# Substitutions in a nanobody designed against oligoribonuclease

The target is oligoribonuclease from Bacteria candidate phyla: MKAKFKPQRILWLDMEMTGLDPVEDFPIEVAMIVTDWGFTEIAHFEGAAHWCSKKMQARFDKNKSFWYGDGATAREQLIAQNKATKITKAQLERDILAFLDEYFDDTPILLAGNSIHQDRRFIDHWFKKFSKRLHYRMLDVSAWKVVFEGKYGKKFAKPEDHRALEDIRGSIQELQYYLKKVKS

The starting nanobody, numbered sequentially rather than by an antibody scheme: EVQLVESGGGLVKPGGSLRLSCAASGFTFSNYRMAWFRQAPGKEREFVSAITDNGSTYYVDSVKGRFTISRDNAKNSLYLQMNSLRAEDTAVYYCAAIPSDEKHGFGYFYWGQGTLVTVSS

Predicted structure:
Amino acid sequence: MKAKFKPQRILWLDMEMTGLDPVEDFPIEVAMIVTDWGFTEIAHFEGAAHWCSKKMQARFDKNKSFWYGDGATAREQLIAQNKATKITKAQLERDILAFLDEYFDDTPILLAGNSIHQDRRFIDHWFKKFSKRLHYRMLDVSAWKVVFEGKYGKKFAKPEDHRALEDIRGSIQELQYYLKKVKS
Amino acid sequence: EVQLVESGGGLVKPGGSLRLSCAASGFTFSNYRMAWFRQAPGKEREFVSAITDNGSTYYVDSVKGRFTISRDNAKNSLYLQMNSLRAEDTAVYYCAAIPSDEKHGFGYFYWGQGTLVTVSS
């Protein structure tokens, strides 16, 4: 009998990035929540790495419509965090892998979130060992959003978020909203 | 097609007031963050103000207390009330839109063609 991909746990993830270019931009913060298929939070992770301040500022300047607009407060907070942390990218990846080892076996992990393909591109570029732990299938809540808005004219009223973990909790709530609507 | 059309620009004396409007079509307005940007001659386009789908507002420091952004989702319209205008506010003002669920860093913005505001004595 051949084993099939049937994950019992879901790795929910959101990153704070300087922009959308996985090569030139930096993944400043990583947040994760582990759930089962009942969407009960089993564990969470938050981590940030230090980046060269000059390079980080250059990316904020390149993406200025957001970072000097409605993202200006977030930019200031991320700059202050970057000055305070000494955690390297390599150490952040080791911390991520230790967290995964605690909550997942050695089978491929289902990654989940809103527009999660964007986060996946950053993981694939910056976190090679983490990338190797992930299954190629992803649970993208934004695909559900497209269907419900396009076919049914329904949208989820997402809570105002202030942190990456709260963004993830919003994504979980959003999927639960859609799942409740699936029955006719 | 997505369309953003600004209006309400004009000539005004320092200390005066103007109200800009932006009529939006081609998307579900209530799902978008809306913003005003401006570009003075020979300068880069700069952020002025934004309003989220939930009504939170953001302003560049130079306009805080003088400019008020608002939206009317029933009319698919964005507004900028500009009071106590200064010569430095002279620019072409642009309406911009981005989906509220866009990832940080930037997504695409839809942009209008602009409306000219001239503040001159």

All structures and binding outcomes here are computed, not measured.

## Round 1: K103Q+F106L

In the starting design, our first baseline, Lys103 of CDR3 forms salt bridges with target Asp14 and Asp119 and a hydrogen bond to the backbone of Asn114. Binder Phe106 rests against target Gly19, Leu20 and Asn63.

With K103Q+F106L, predicted binding deteriorates sharply, and no reliable binding pose emerges. Losing the positive charge between the aspartates is a likely cause, although the smaller leucine may contribute.

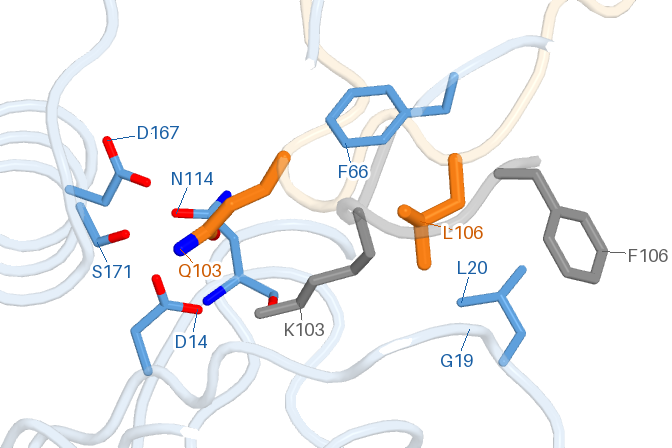
K103Q+F106L near target Asp14, Leu20 and Asn114, with old side chains gray, new ones orange and target residues blue. Here and below, any dashes link polar atoms that lie close in one sampled model; the text goes by what most predictions agree on, which may be fewer bonds.

## Round 2: G107A

Gly107 in CDR3 makes no consistent target contact. G107A leaves predicted binding about as it is, so the baseline stays.

Alanine finds no partner either. The pose shifts and contacts are exchanged elsewhere, apparently to little net effect.

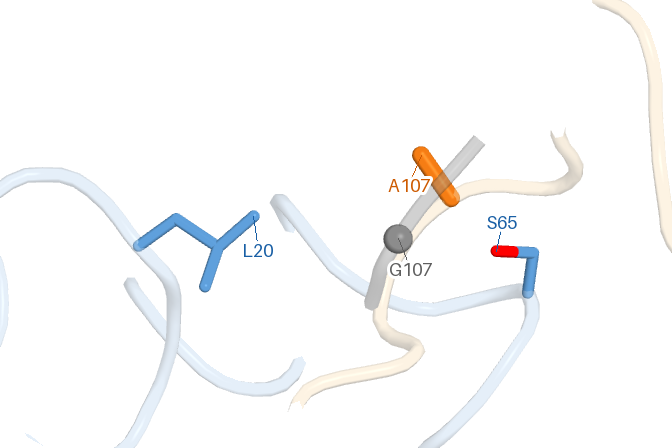
G107A with target Leu20 and Ser65.

## Round 3: N54G

Asn54 in CDR2 only grazes target Lys158 and Glu160. The predicted verdict on N54G is essentially unchanged binding, and it is not kept.

Glycine makes no lasting contact, suggesting that the asparagine side chain contributes little.

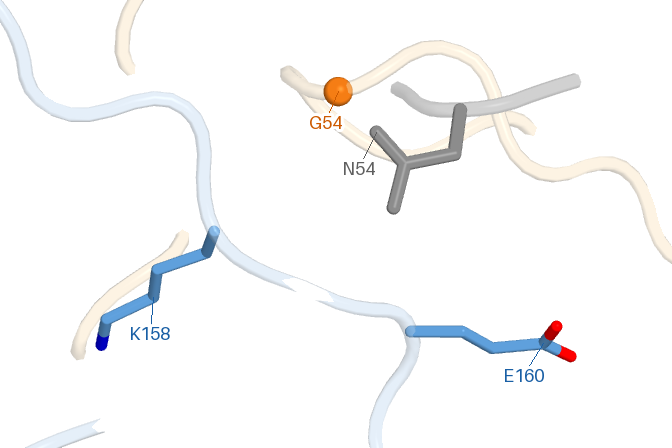
N54G with target Lys158 and Glu160.

## Round 4: N54H+H104Y

Binder Asn54 changes again, together with CDR3's His104, which lies against target Phe66. When you put N54H+H104Y into the binder, predicted affinity holds, and the baseline stands.

His54 remains peripheral. Tyr104 contacts target Met17, Leu20 and Gln118 and hydrogen-bonds to Asp119, but binder Asn31 loses its hydrogen bond to target Lys155. The gains and losses may cancel.

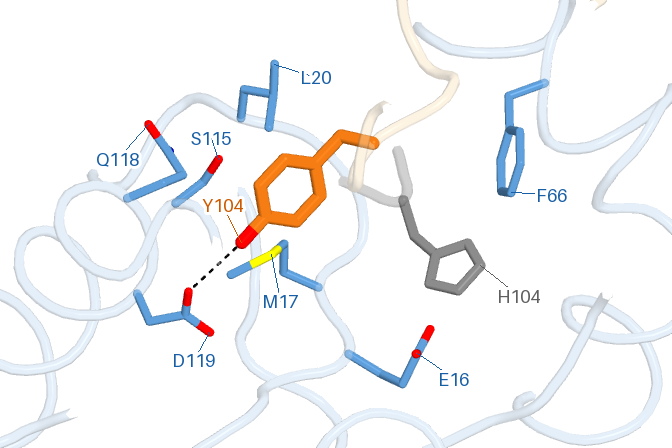
H104Y among target Met17, Leu20, Phe66, Gln118 and Asp119.

## Round 5: R33N+H104Y

H104Y now accompanies a substitution at CDR1's Arg33, which forms a salt bridge with target Asp70. The pair severely compromises predicted affinity and is dropped.

The binder cannot be placed with confidence. Since Tyr104 is tolerated in round 4, suspicion falls on the neutral asparagine, which cannot replace the salt bridge.

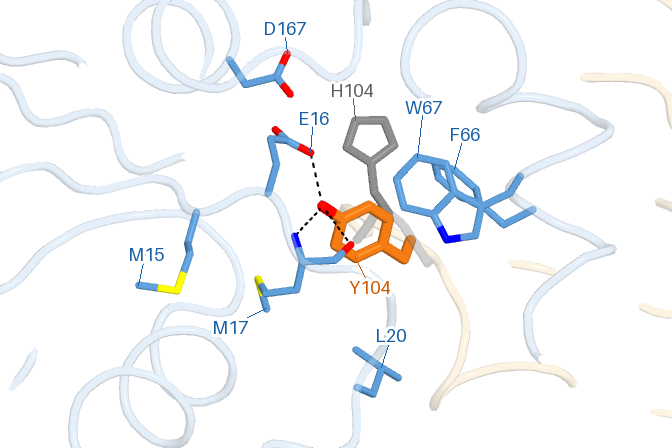
H104Y with target Met17, Leu20, Phe66 and Trp67.

## Round 6: S56R+F106Y

Ser56 in CDR2 hydrogen-bonds to target Glu160, while binder Phe106 sits against target Gly19, Leu20 and Asn63. After S56R+F106Y, the binder shows a predicted gain in affinity, and both substitutions enter the baseline.

Arg56 lies against target Asp161, Tyr106 keeps contact with target Leu20, and binder Tyr108 settles onto target Asp70. Arginine plausibly suits its acidic surroundings, and tyrosine preserves the ring while adding a hydroxyl. Their contributions cannot be separated.

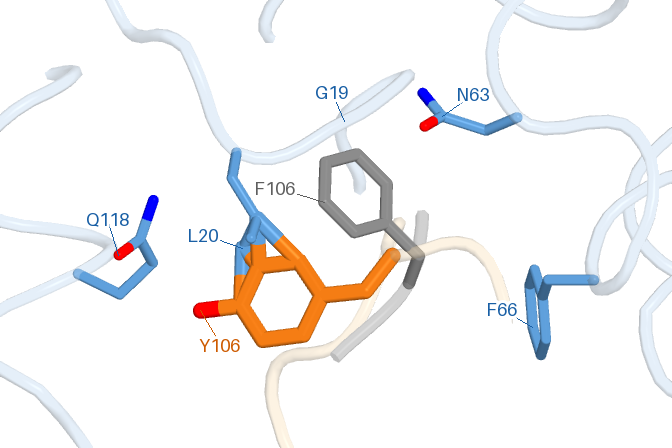
F106Y with target Gly19, Leu20, Asn63 and Phe66.

## Round 7: G107N+Y108K

Binder Gly107 now brushes target Asn63, Ser65 and Phe66. Its neighbor Tyr108 contacts target Ser65 and Asp70, with a backbone hydrogen bond to the former and a side-chain one to the latter.

With G107N+Y108K, modelled binding deteriorates greatly, leaving no trustworthy pose and the baseline unchanged. Position 107 has already tolerated alanine, so losing the tyrosine is the likelier cause.

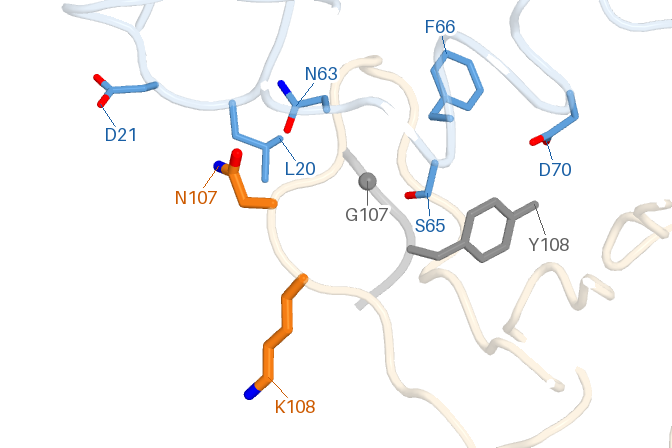
G107N+Y108K laid onto the earlier design's pose, near target Asn63, Ser65, Phe66 and Asp70.

## Round 8: G107E

Here the binder's lightly engaged Gly107 changes alone. G107E leaves expected binding much as it is and is not adopted.

Glutamate merely skims target Ser65. As the pose shifts, binder His104 gains contact with target Met17, while binder Arg33 loses a salt bridge to target Asp161, perhaps an even trade.

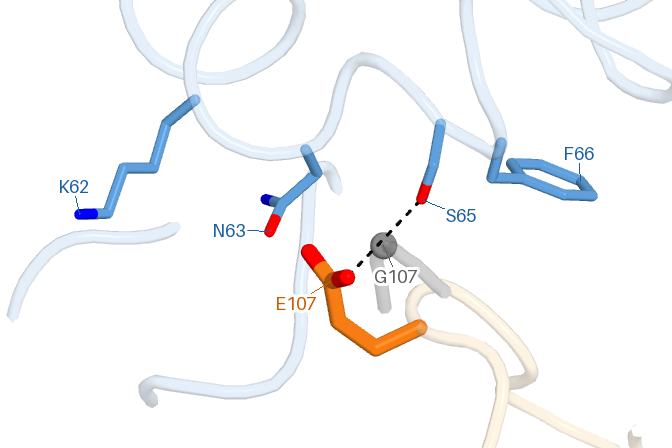
G107E with target Lys62, Asn63, Ser65 and Phe66.

## Round 9: R33K+Y108F

In the baseline, Arg33 forms salt bridges with target Asp70 and Asp161, and binder Tyr108 also engages Asp70. The predicted verdict on R33K+Y108F is greatly reduced binding, and the pair is discarded.

No dependable pose is available to explain why. Both changes look conservative, but shortening the cation and removing the hydroxyl together may loosen the hold on Asp70.

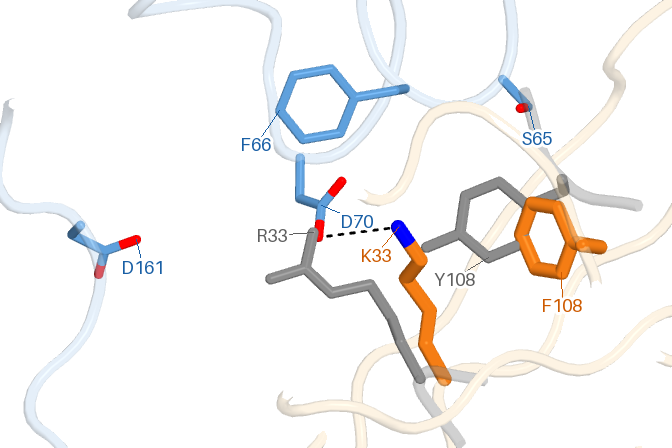
R33K+Y108F with target Ser65, Phe66, Asp70 and Asp161.

## Round 10: R56K

Binder Arg56 leans on target Asp161. When you put R56K into the binder, computed affinity holds, and arginine stays.

Lys56 forms a salt bridge with that aspartate, suggesting that either long, positive side chain serves here.

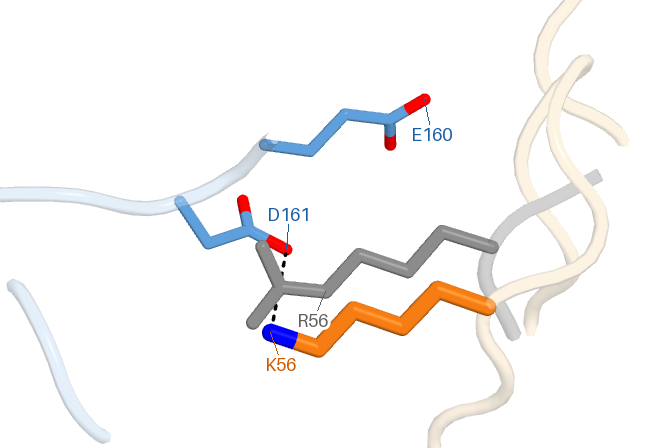
R56K with target Glu160 and Asp161.

## Round 11: Y108D

Binder Tyr108, the partner of target Ser65 and Asp70, now changes alone. Y108D badly compromises predicted affinity and is rejected.

The variant has no convincing pose. Aspartate removes the ring and would put negative charge beside target Asp70, so lost packing and repulsion probably combine.

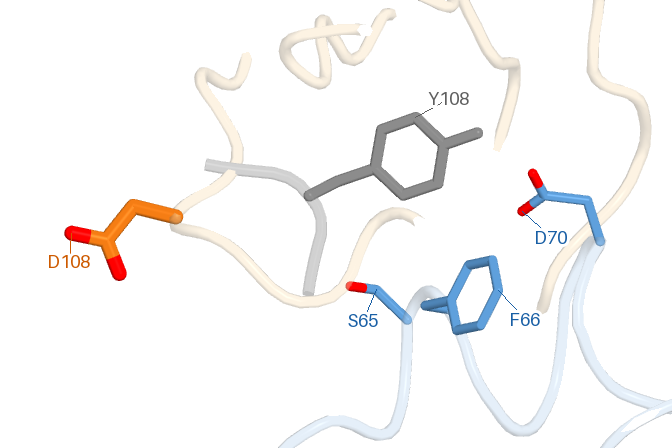
Y108D laid onto the earlier design's pose, with target Ser65, Phe66 and Asp70.

## Round 12: N31D+R33K

Binder Asn31 now only grazes target Glu149, while Arg33 pairs with target Asp70 and Asp161. After N31D+R33K, the binder shows a gain in predicted affinity and becomes the baseline.

Asp31 forms a salt bridge with target Lys155, and Lys33 keeps the bridge to Asp70 but not Asp161. The new charge pair may drive the gain, though neither substitution is tested alone. Lys33 is evidently acceptable here, which points to Y108F, or the combination, as the problem in round 9.

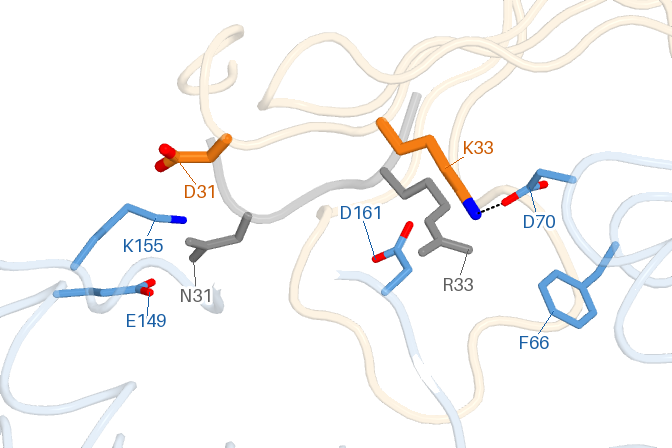
N31D+R33K with target Asp70, Glu149, Lys155 and Asp161.

## Round 13: G107E

In this baseline, Gly107 makes only glancing contact with target Ser65. G107E strengthens predicted binding and is carried forward.

Glu107 scarcely reaches target Asn63. Elsewhere, binder Phe47 gains contact with target Tyr68, and binder Tyr108 loses its hydrogen bond to target Asp70. These contacts do not clearly explain the gain, but comparison with round 8 shows that a substitution's effect can depend on its background.

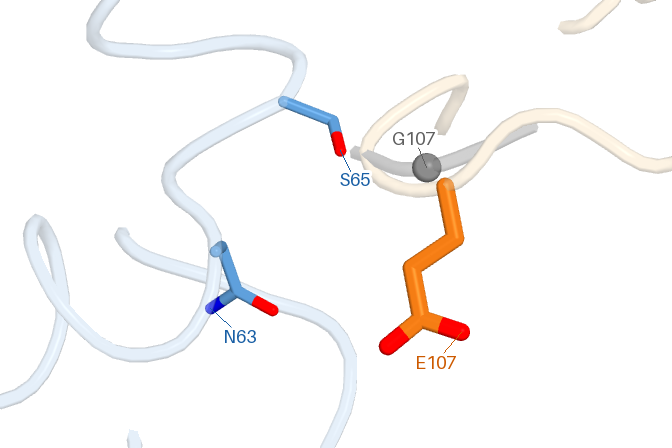
G107E with target Asn63 and Ser65.

## Round 14: N54D+D101Y

Binder Asn54 has no stable partner, while CDR3's Asp101 forms a salt bridge with target Lys145, close to the like-charged Glu149. With N54D+D101Y, predicted binding deteriorates steeply, and neither is kept.

Asp54 stays unengaged, and Tyr101 lies against target Lys145 and Glu149 without the salt bridge. The pose shifts, breaking the bridge between binder Glu44 and target Lys64. Lost charge pairing is a plausible cause.

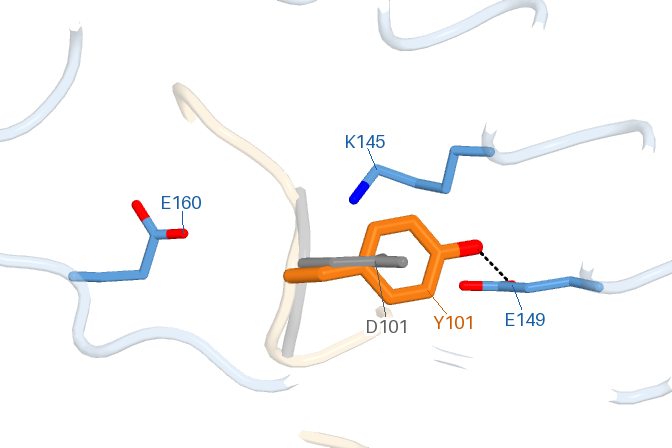
D101Y with target Lys145, Glu149 and Glu160.

## Round 15: D101Y

Binder Asp101, paired with target Lys145, now changes by itself. D101Y greatly weakens modelled binding, so aspartate stays.

Tyr101 still touches Lys145, but packing apparently cannot replace the salt bridge. This substitution alone could account for the loss in round 14.

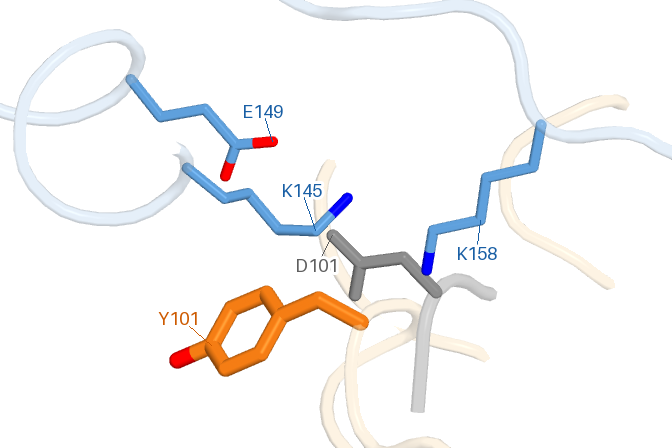
D101Y with target Lys145, Glu149 and Lys158.

## The resulting design: N31D+R33K+S56R+F106Y+G107E

The best design overall comes from round 13: EVQLVESGGGLVKPGGSLRLSCAASGFTFSDYKMAWFRQAPGKEREFVSAITDNGRTYYVDSVKGRFTISRDNAKNSLYLQMNSLRAEDTAVYYCAAIPSDEKHGYEYFYWGQGTLVTVSS

Its predicted binding is far better than the starting design's, with moderate confidence in the modelled interface.

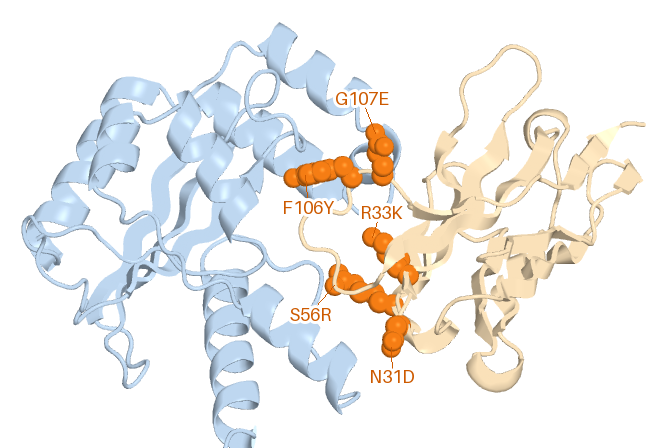
The final complex, with the target pale blue, the binder pale orange and side chains that differ from the start as orange spheres.

## What this target wants from a binder

The predictions favor complementary charges: binder Lys103 between target Asp14 and Asp119, a positive residue at binder position 33 facing target Asp70, and binder Asp31 and Asp101 facing target Lys155 and Lys145, respectively. The evidence is cleanest for Asp101, which is tested alone. Either arginine or lysine suits binder position 56.

They also favor aromatic residues in CDR3. In the final model, Tyr106 nestles among target Thr18, Gly19, Leu20, Asn63, Phe66 and Trp67 and hydrogen-bonds to the backbone of Met17. Binder position 104 accepts histidine or tyrosine against target Met17, Leu20 and Gln118. Binder Tyr108 is best retained: although it is not a main contact in the final model, every variant replacing it fares far worse.

Binder positions 54 and 107 appear more permissive, with Glu107 helping only in the later background. The changes to avoid, on these predictions, are neutralizing binder positions 33, 101 or 103 and putting a charged residue at 108.